The target was a Kazal-like domain-containing protein from Neopterygii, the group that includes most ray-finned fishes, and the sequence used may be just one domain of it.

Target sequence: MANKTVLLFLLVIFTVDAKDKSGLYRKPSCDEMSAVQACPLNFAPVCGTDGNTYANECALCFHSQTTKTDILIMKEDSC

The binder was a 125-residue nanobody, numbered here sequentially along its chain rather than by an antibody scheme.

Starting sequence: QVQLVESGGGLVQAGGSLRLACIASGRTSSIYGMAWFRQAPGKEREFVAAINWSDGSTYYGESVKGRFTISRDNAKNTVYLQMNRLKPEDTAVYFCAALLSPGGFTVNGPDFDFWGQGTQVTVSS

The predicted pose of the binder on its target:
Amino acid sequence: MANKTVLLFLLVIFTVDAKDKSGLYRKPSCDEMSAVQACPLNFAPVCGTDGNTYANECALCFHSQTTKTDILIMKEDSC
Amino acid sequence: QVQLVESGGGLVQAGGSLRLACIASGRTSSIYGMAWFRQAPGKEREFVAAINWSDGSTYYGESVKGRFTISRDNAKNTVYLQMNRLKPEDTAVYFCAALLSPGGFTVNGPDFDFWGQGTQVTVSS
Repeated sequence: MANKTVLLFLLVIFTVDAKDKSGLYRKPSCDEMSAVQACPLNFAPVCGTDGNTYANECALCFHSQTTKTDILIMKEDSC
Repeated sequence: QVQLVESGGGLVQAGGSLRLACIASGRTSSIYGMAWFRQAPGKEREFVAAINWSDGSTYYGESVKGRFTISRDNAKNTVYLQMNRLKPEDTAVYFCAALLSPGGFTVNGPDFDFWGQGTQVTVSS
């Protein structure tokens, strides 16, 4: 009885962890950046879904546009 | 091609000051920005300060704001880091870096195009 309850709880945890999290991440505000030729150098880090810590959201947007890669923000801080 | 040479590191007592310098040589006309990073043993590389080469705008990490000042001398292609009120937690290898791209940088990636060798700063209690 207890083993089945613990097993069901663990399966729910694994299922949640295995879900596609792209809908849970923040979409960067890159529309403004399409007209910007340079990013400021301020440090306001964001963690991209590509595993990189960007110095700020502008840097993420610039990298996303130049590589043609969709990058979302997993964390409002360093990875 | 740009070469960066750091100087000014050393041993200093807590509360003391040090001034780091980074001399850039080579094709320095392409530099967009200069920055200082630091790395302590067993820790990730940390952003310290940056300066925009054209307009002189400065940026600081939260742990050093108010204590450190980045400045430049464009005639000498040199950037400085004045470090005041030093604490033991400021102990690290300090790296100068040059950014040629206006697209900003990543902390854990190679967005900076050229790096110095690093200079050790040790702050004793």

The site on the target comprised a loop (Gln37 to Phe43), a strand (Gly51 to Tyr54), the adjoining Ala55 and one face of a helix (Ala59, Phe62 and His63). All structures and binding effects described here, however reasonable they look, were computed and not measured. Each mutant was built on and compared with the incumbent, the best design up to that point.

## Mutant 1: positions 103 and 105

Gly103Thr + Phe105Met, both in CDR3, was predicted to be strongly deleterious. Gly103 had lain lightly against target Cys39, Ala59 and Phe62, while Phe105 had packed against target Leu41 and Ala55 and made a backbone hydrogen bond with the latter. The mutant could not be placed reliably on the target. Crowding by the branched threonine or loss of the aromatic ring could have been responsible.

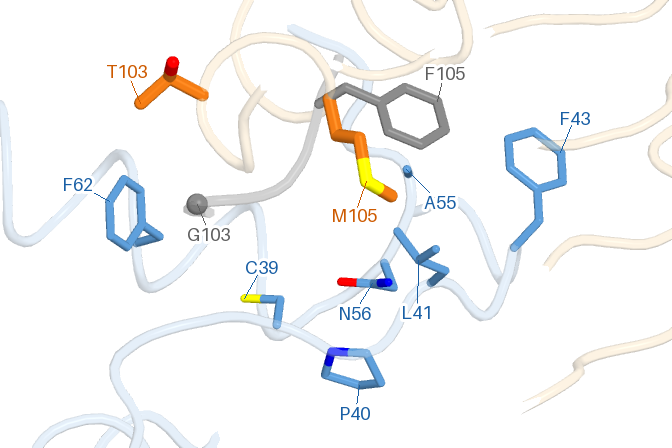
Gly103Thr + Phe105Met near target Cys39, Leu41, Ala55 and Phe62, with old side chains in gray, new ones in orange and target residues in blue. Dashes in these pictures mark polar contacts in a single prediction; the text goes by what most predictions agree on, which may be fewer bonds.

## Mutant 2: position 33

Gly33Asn came out far behind in the prediction. This CDR1 glycine had only grazed target Leu41, and with asparagine no dependable binding mode emerged. A polar amide may have found neither room nor a partner beside the leucine.

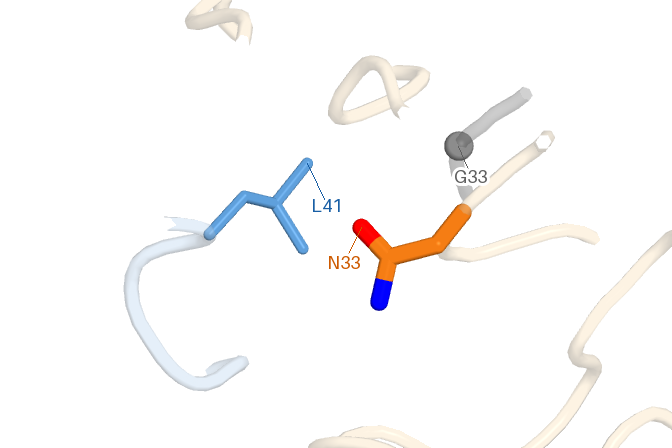
Gly33Asn beside target Leu41.

## Mutant 3: position 105

Phe105Asp ranked worse. The model of the complex became uncertain, but the chemistry suggested a cause: a short, charged side chain was a poor substitute for a ring covering the nonpolar target residues Leu41 and Ala55.

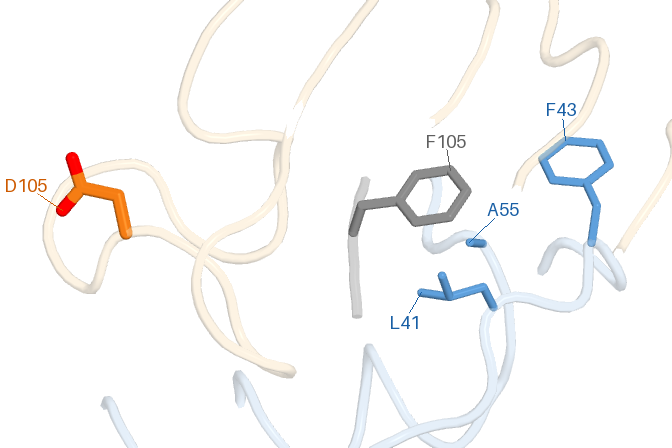
Phe105Asp laid onto the earlier design's pose, with target Leu41, Phe43 and Ala55.

## Mutant 4: position 52

Asn52Asp, in the binder's CDR2, was predicted to be neutral. Both side chains merely brushed target Leu41, which may explain why the charge was tolerated. Elsewhere, binder Pro102 gained contact with target Phe62, while binder Tyr32 lost its packing against target Leu41 and its hydrogen bond to the Cys39 backbone. The starting design remained the incumbent.

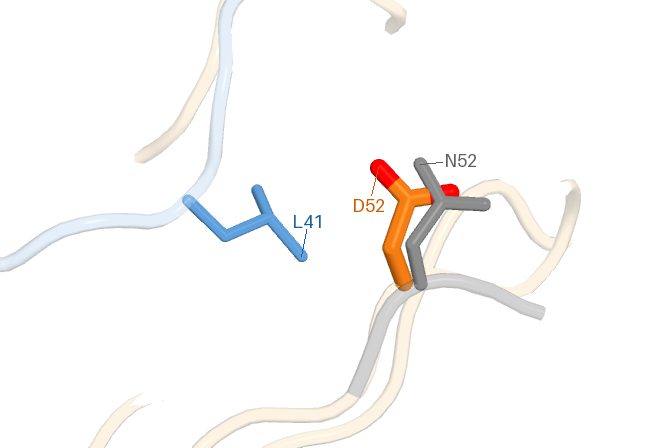
Binder Asn52Asp next to target Leu41.

## Mutant 5: positions 32 and 33

Tyr32Met + Gly33Trp underperformed badly in silico, leaving no trustworthy model of the complex. Tyr32 in CDR1 had rested against target Ala38 and Leu41 and hydrogen-bonded to the Cys39 backbone. Methionine lacked both its ring and its hydroxyl, and tryptophan put great bulk where even asparagine had fared poorly. Either mutation might have been enough.

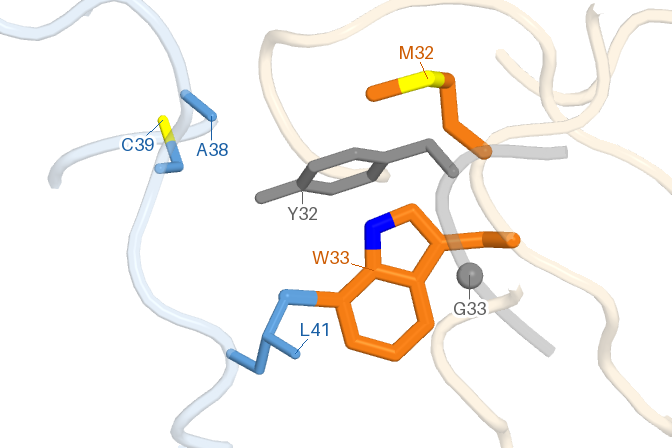
Tyr32Met + Gly33Trp with target Ala38, Cys39 and Leu41.

## Mutant 6: position 103

Gly103Ser was expected to hurt binding. The glycine's light contacts with target Cys39, Ala59 and Phe62 gave way to an unresolved binding mode. Since even serine was disfavored, the position probably offered little space or needed a backbone shape that glycine adopts most easily.

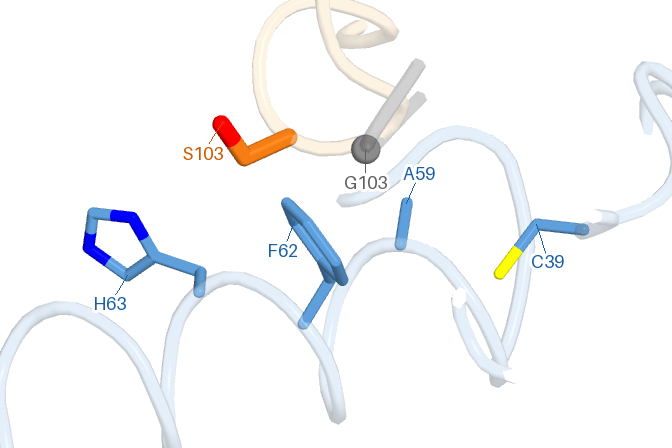
Gly103Ser among target Cys39, Ala59, Phe62 and His63.

## Mutant 7: positions 32 and 102

Tyr32Phe + Pro102Met ranked much worse, and its placement on the target was doubtful. Pro102 in CDR3 had packed against target Gln37 and Ala38 and shared a backbone hydrogen bond with Cys39. Methionine may have loosened that stretch of CDR3, while phenylalanine removed the Tyr32 hydroxyl. The two effects could not be separated.

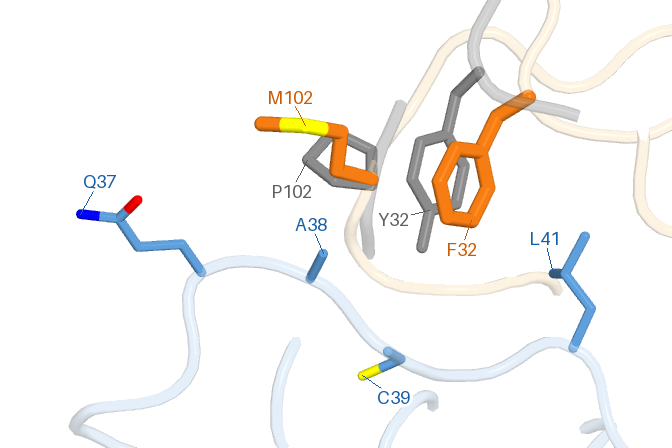
Tyr32Phe + Pro102Met along target Gln37, Ala38, Cys39 and Leu41.

## Mutant 8: positions 99 and 101

Leu99Thr + Ser101Gly came out ahead in the prediction and became the incumbent. These CDR3 residues had made marginal contact with target Leu41 and Phe62, respectively, and neither replacement touched the target consistently. Binder Pro102 gained packing against target Phe62, but binder Ala50, Phe105 and Thr106 lost theirs against target Leu41, Ala55 and Thr53, respectively. The contacts did not readily explain the gain, though smaller side chains may have let CDR3 settle differently.

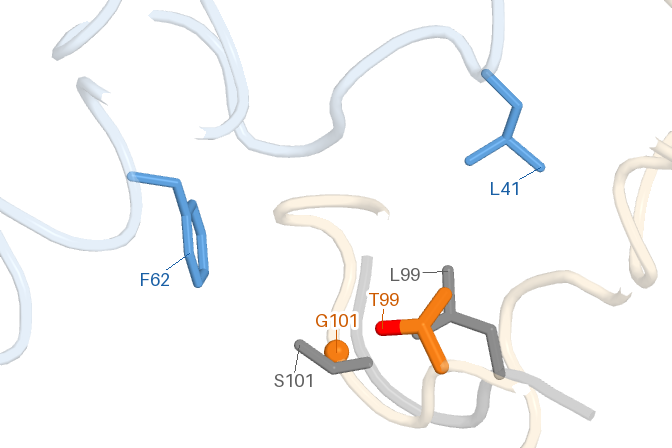
Leu99Thr + Ser101Gly with target Leu41 and Phe62.

## Mutant 9: positions 59 and 110

Tyr59Leu + Pro110Trp was predicted to be highly deleterious. Binder Tyr59 in CDR2 had covered target Leu41 and Asn42, and Pro110 in CDR3 had skimmed target Asn52 and His63. No convincing complex was found, perhaps because a flat aromatic surface was lost or because a bulky tryptophan disturbed CDR3.

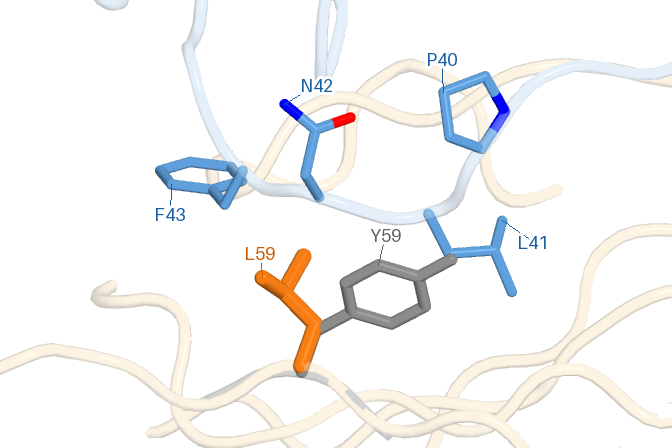
Tyr59Leu laid onto the earlier design's pose, with target Pro40, Leu41, Asn42 and Phe43.

## Mutant 10: positions 102 and 105

Pro102Ala + Phe105Leu fell far behind the incumbent in silico, with no reliable docking arrangement. Pro102 had been packing against target Gln37, Ala38 and Phe62, and Phe105 against target Leu41. Both replacements were nonpolar and could in principle keep the backbone hydrogen bonds, so the proline's rigidity, the phenyl ring's shape or both probably mattered.

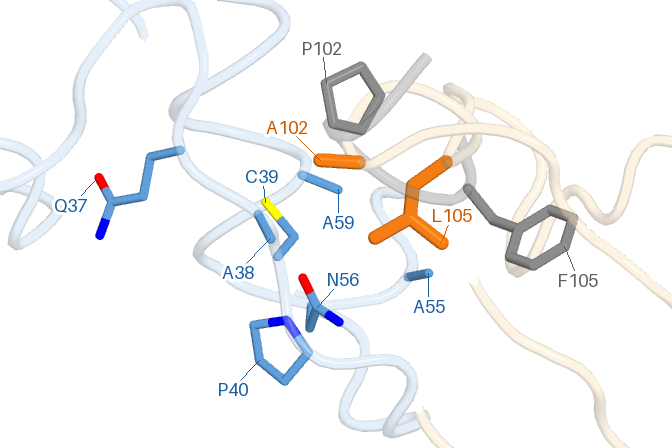
Pro102Ala + Phe105Leu near target Gln37 to Pro40, Ala55, Asn56 and Ala59.

## Mutant 11: position 112

Phe112Tyr was expected to hurt binding severely. This CDR3 phenylalanine had leaned on target His63, and adding a hydroxyl left the complex poorly defined. The longer, more polar side chain may not have fitted beside the helix.

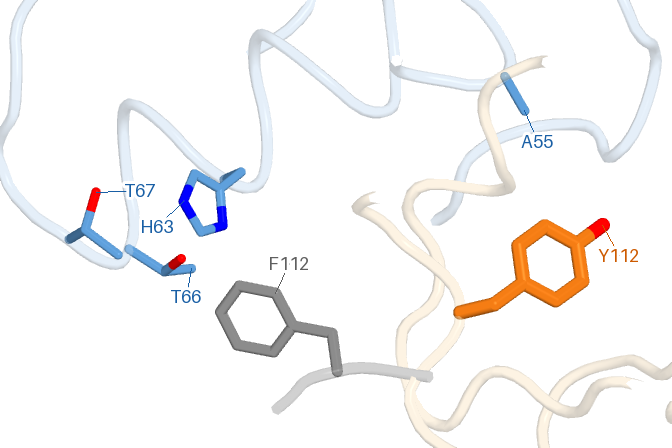
Phe112Tyr laid onto the earlier design's pose, with target Ala55, His63, Thr66 and Thr67.

## Mutant 12: position 112

Phe112Leu was predicted to be beneficial and was carried forward. Leucine gave up the packing against target His63 and formed no lasting contact in its place, so new contacts did not account for the gain. Together with the tyrosine result, this suggested that the position favored less bulk.

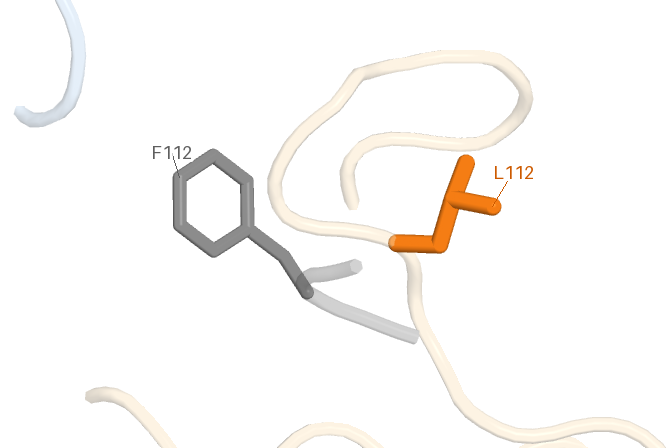
Phe112Leu with the old binder laid onto the new pose and no target residue close enough to be drawn.

## Mutant 13: positions 106 and 107

Thr106Ile + Val107Leu, in CDR3, outperformed the incumbent in silico and replaced it. Thr106 had packed only against target Tyr54, whereas isoleucine also reached target Asn52 and His63. Leu107 kept valine's packing and backbone hydrogen bond with target Thr53 and restored a contact with target Phe43 seen in the starting design. Larger aliphatic side chains plausibly filled this surface better, although neither mutation was tested alone.

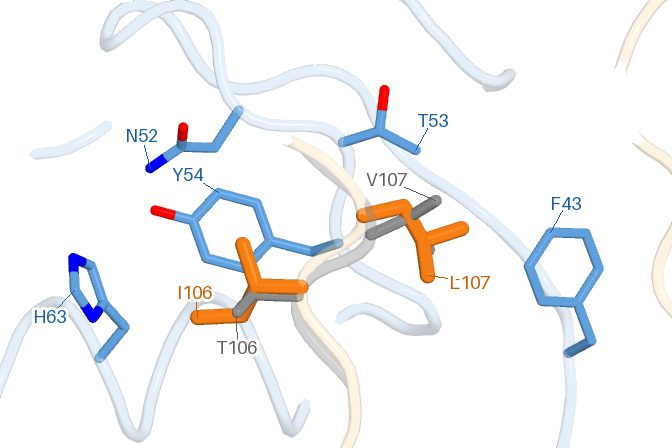
Thr106Ile + Val107Leu against target Phe43, Asn52, Thr53, Tyr54 and His63.

## Mutant 14: positions 32 and 107

Tyr32Ser + Leu107Ala ranked far worse. Serine lost all of the tyrosine's contacts with target Ala38, Cys39 and Leu41. Alanine kept the backbone hydrogen bond to target Thr53 but no longer packed against it or Phe43. Both side chains appeared too short for their places, and their shares of the penalty were unknown.

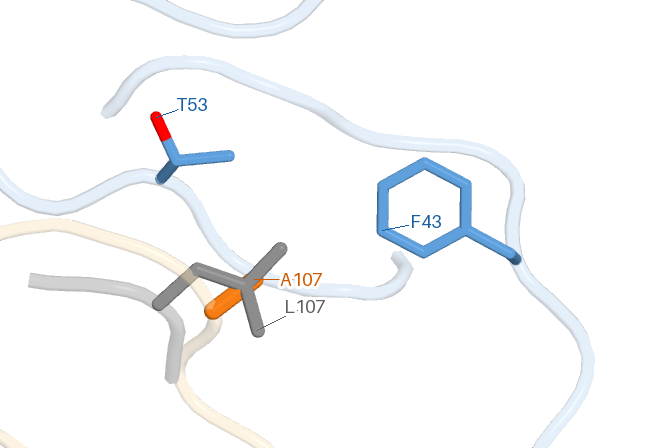
Leu107Ala with target Phe43 and Thr53.

## Mutant 15: positions 32 and 105

Tyr32Val + Phe105Ile was predicted to be strongly deleterious. Valine made no persistent contact with the target. Ile105 preserved the backbone hydrogen bond to target Ala55 but shifted its packing from Leu41 to Ala55. Binder Ala50 regained contact with target Leu41, apparently too little to make up for the two rings that had flanked it.

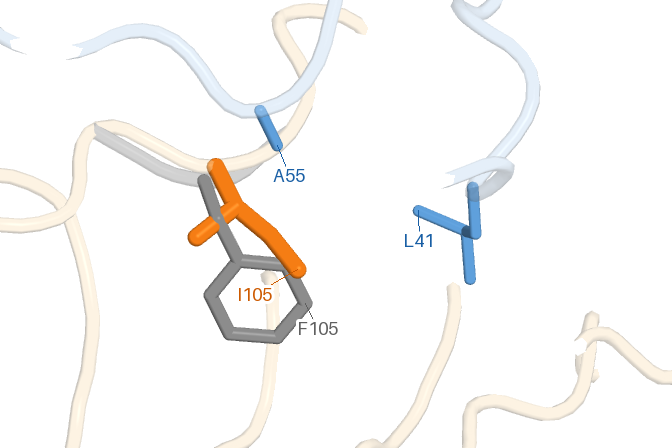
Tyr32Val + Phe105Ile, shown at position 105 with target Leu41 and Ala55.

## Mutant 16: position 32

Tyr32Asp underperformed by a wide margin in silico. Aspartate kept neither the packing against target Ala38 and Leu41 nor the hydrogen bond to Cys39, and contacts from binder Ala50 to target Leu41 and binder Tyr59 to target Pro40 did not compensate. As a single mutation, it tied the penalty to this position, which seemed to need tyrosine's reach and ring.

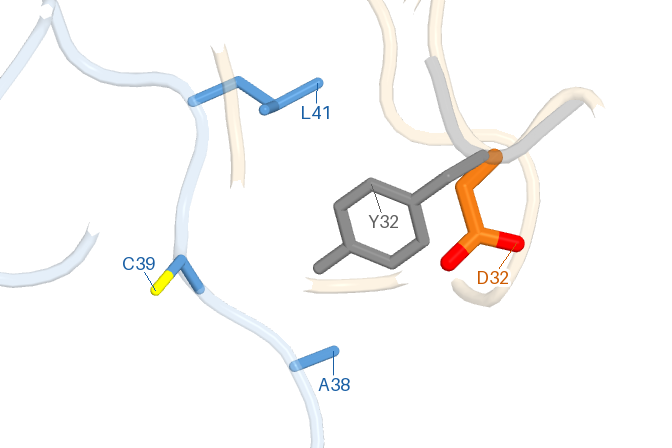
Tyr32Asp with target Ala38, Cys39 and Leu41.

## The resulting design

The best design overall was mutant 13, carrying Leu99Thr + Ser101Gly + Thr106Ile + Val107Leu + Phe112Leu. It ranked far better than the start in the prediction, although its modelled interface was only moderately confident.

Final sequence: QVQLVESGGGLVQAGGSLRLACIASGRTSSIYGMAWFRQAPGKEREFVAAINWSDGSTYYGESVKGRFTISRDNAKNTVYLQMNRLKPEDTAVYFCAATLGPGGFILNGPDLDFWGQGTQVTVSS

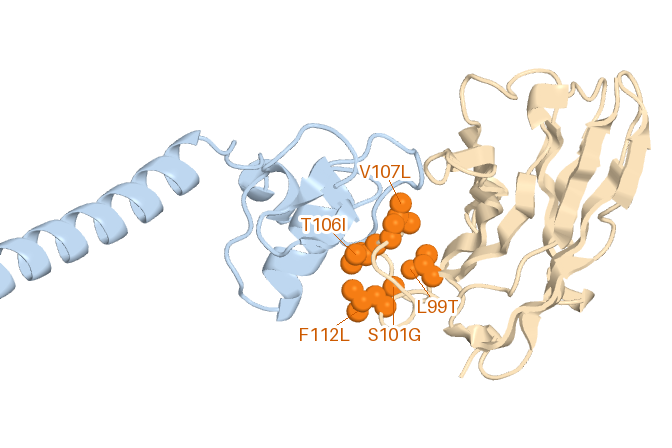
The whole final complex, with the target in pale blue, the binder in pale orange and side chains that differ from the start as orange spheres.

## What the target wanted

The predictions favored aromatic cover for target Leu41, supplied by binder Tyr32, Tyr59 and Phe105, and nonpolar packing around target Phe43 from Leu107 and the framework residues Phe37 and Phe47. Binder Pro102, Phe105 and Leu107 made backbone hydrogen bonds to target Cys39, Ala55 and Thr53, respectively, and Ile106 bridged the target's strand and helix. Large aliphatic side chains at binder positions 106 and 107 were favored as a pair, as were smaller residues at 99 and 101, while leucine was preferred to an aromatic ring at 112.

The predictions argued against adding a side chain at binder Gly33 or Gly103, placing aspartate at 32 or 105, and using tyrosine at 112. Every mutant that replaced Tyr32 or Phe105 ranked lower. Binder Tyr59, Pro102 and Pro110 also looked worth keeping, though they were changed only alongside other mutations.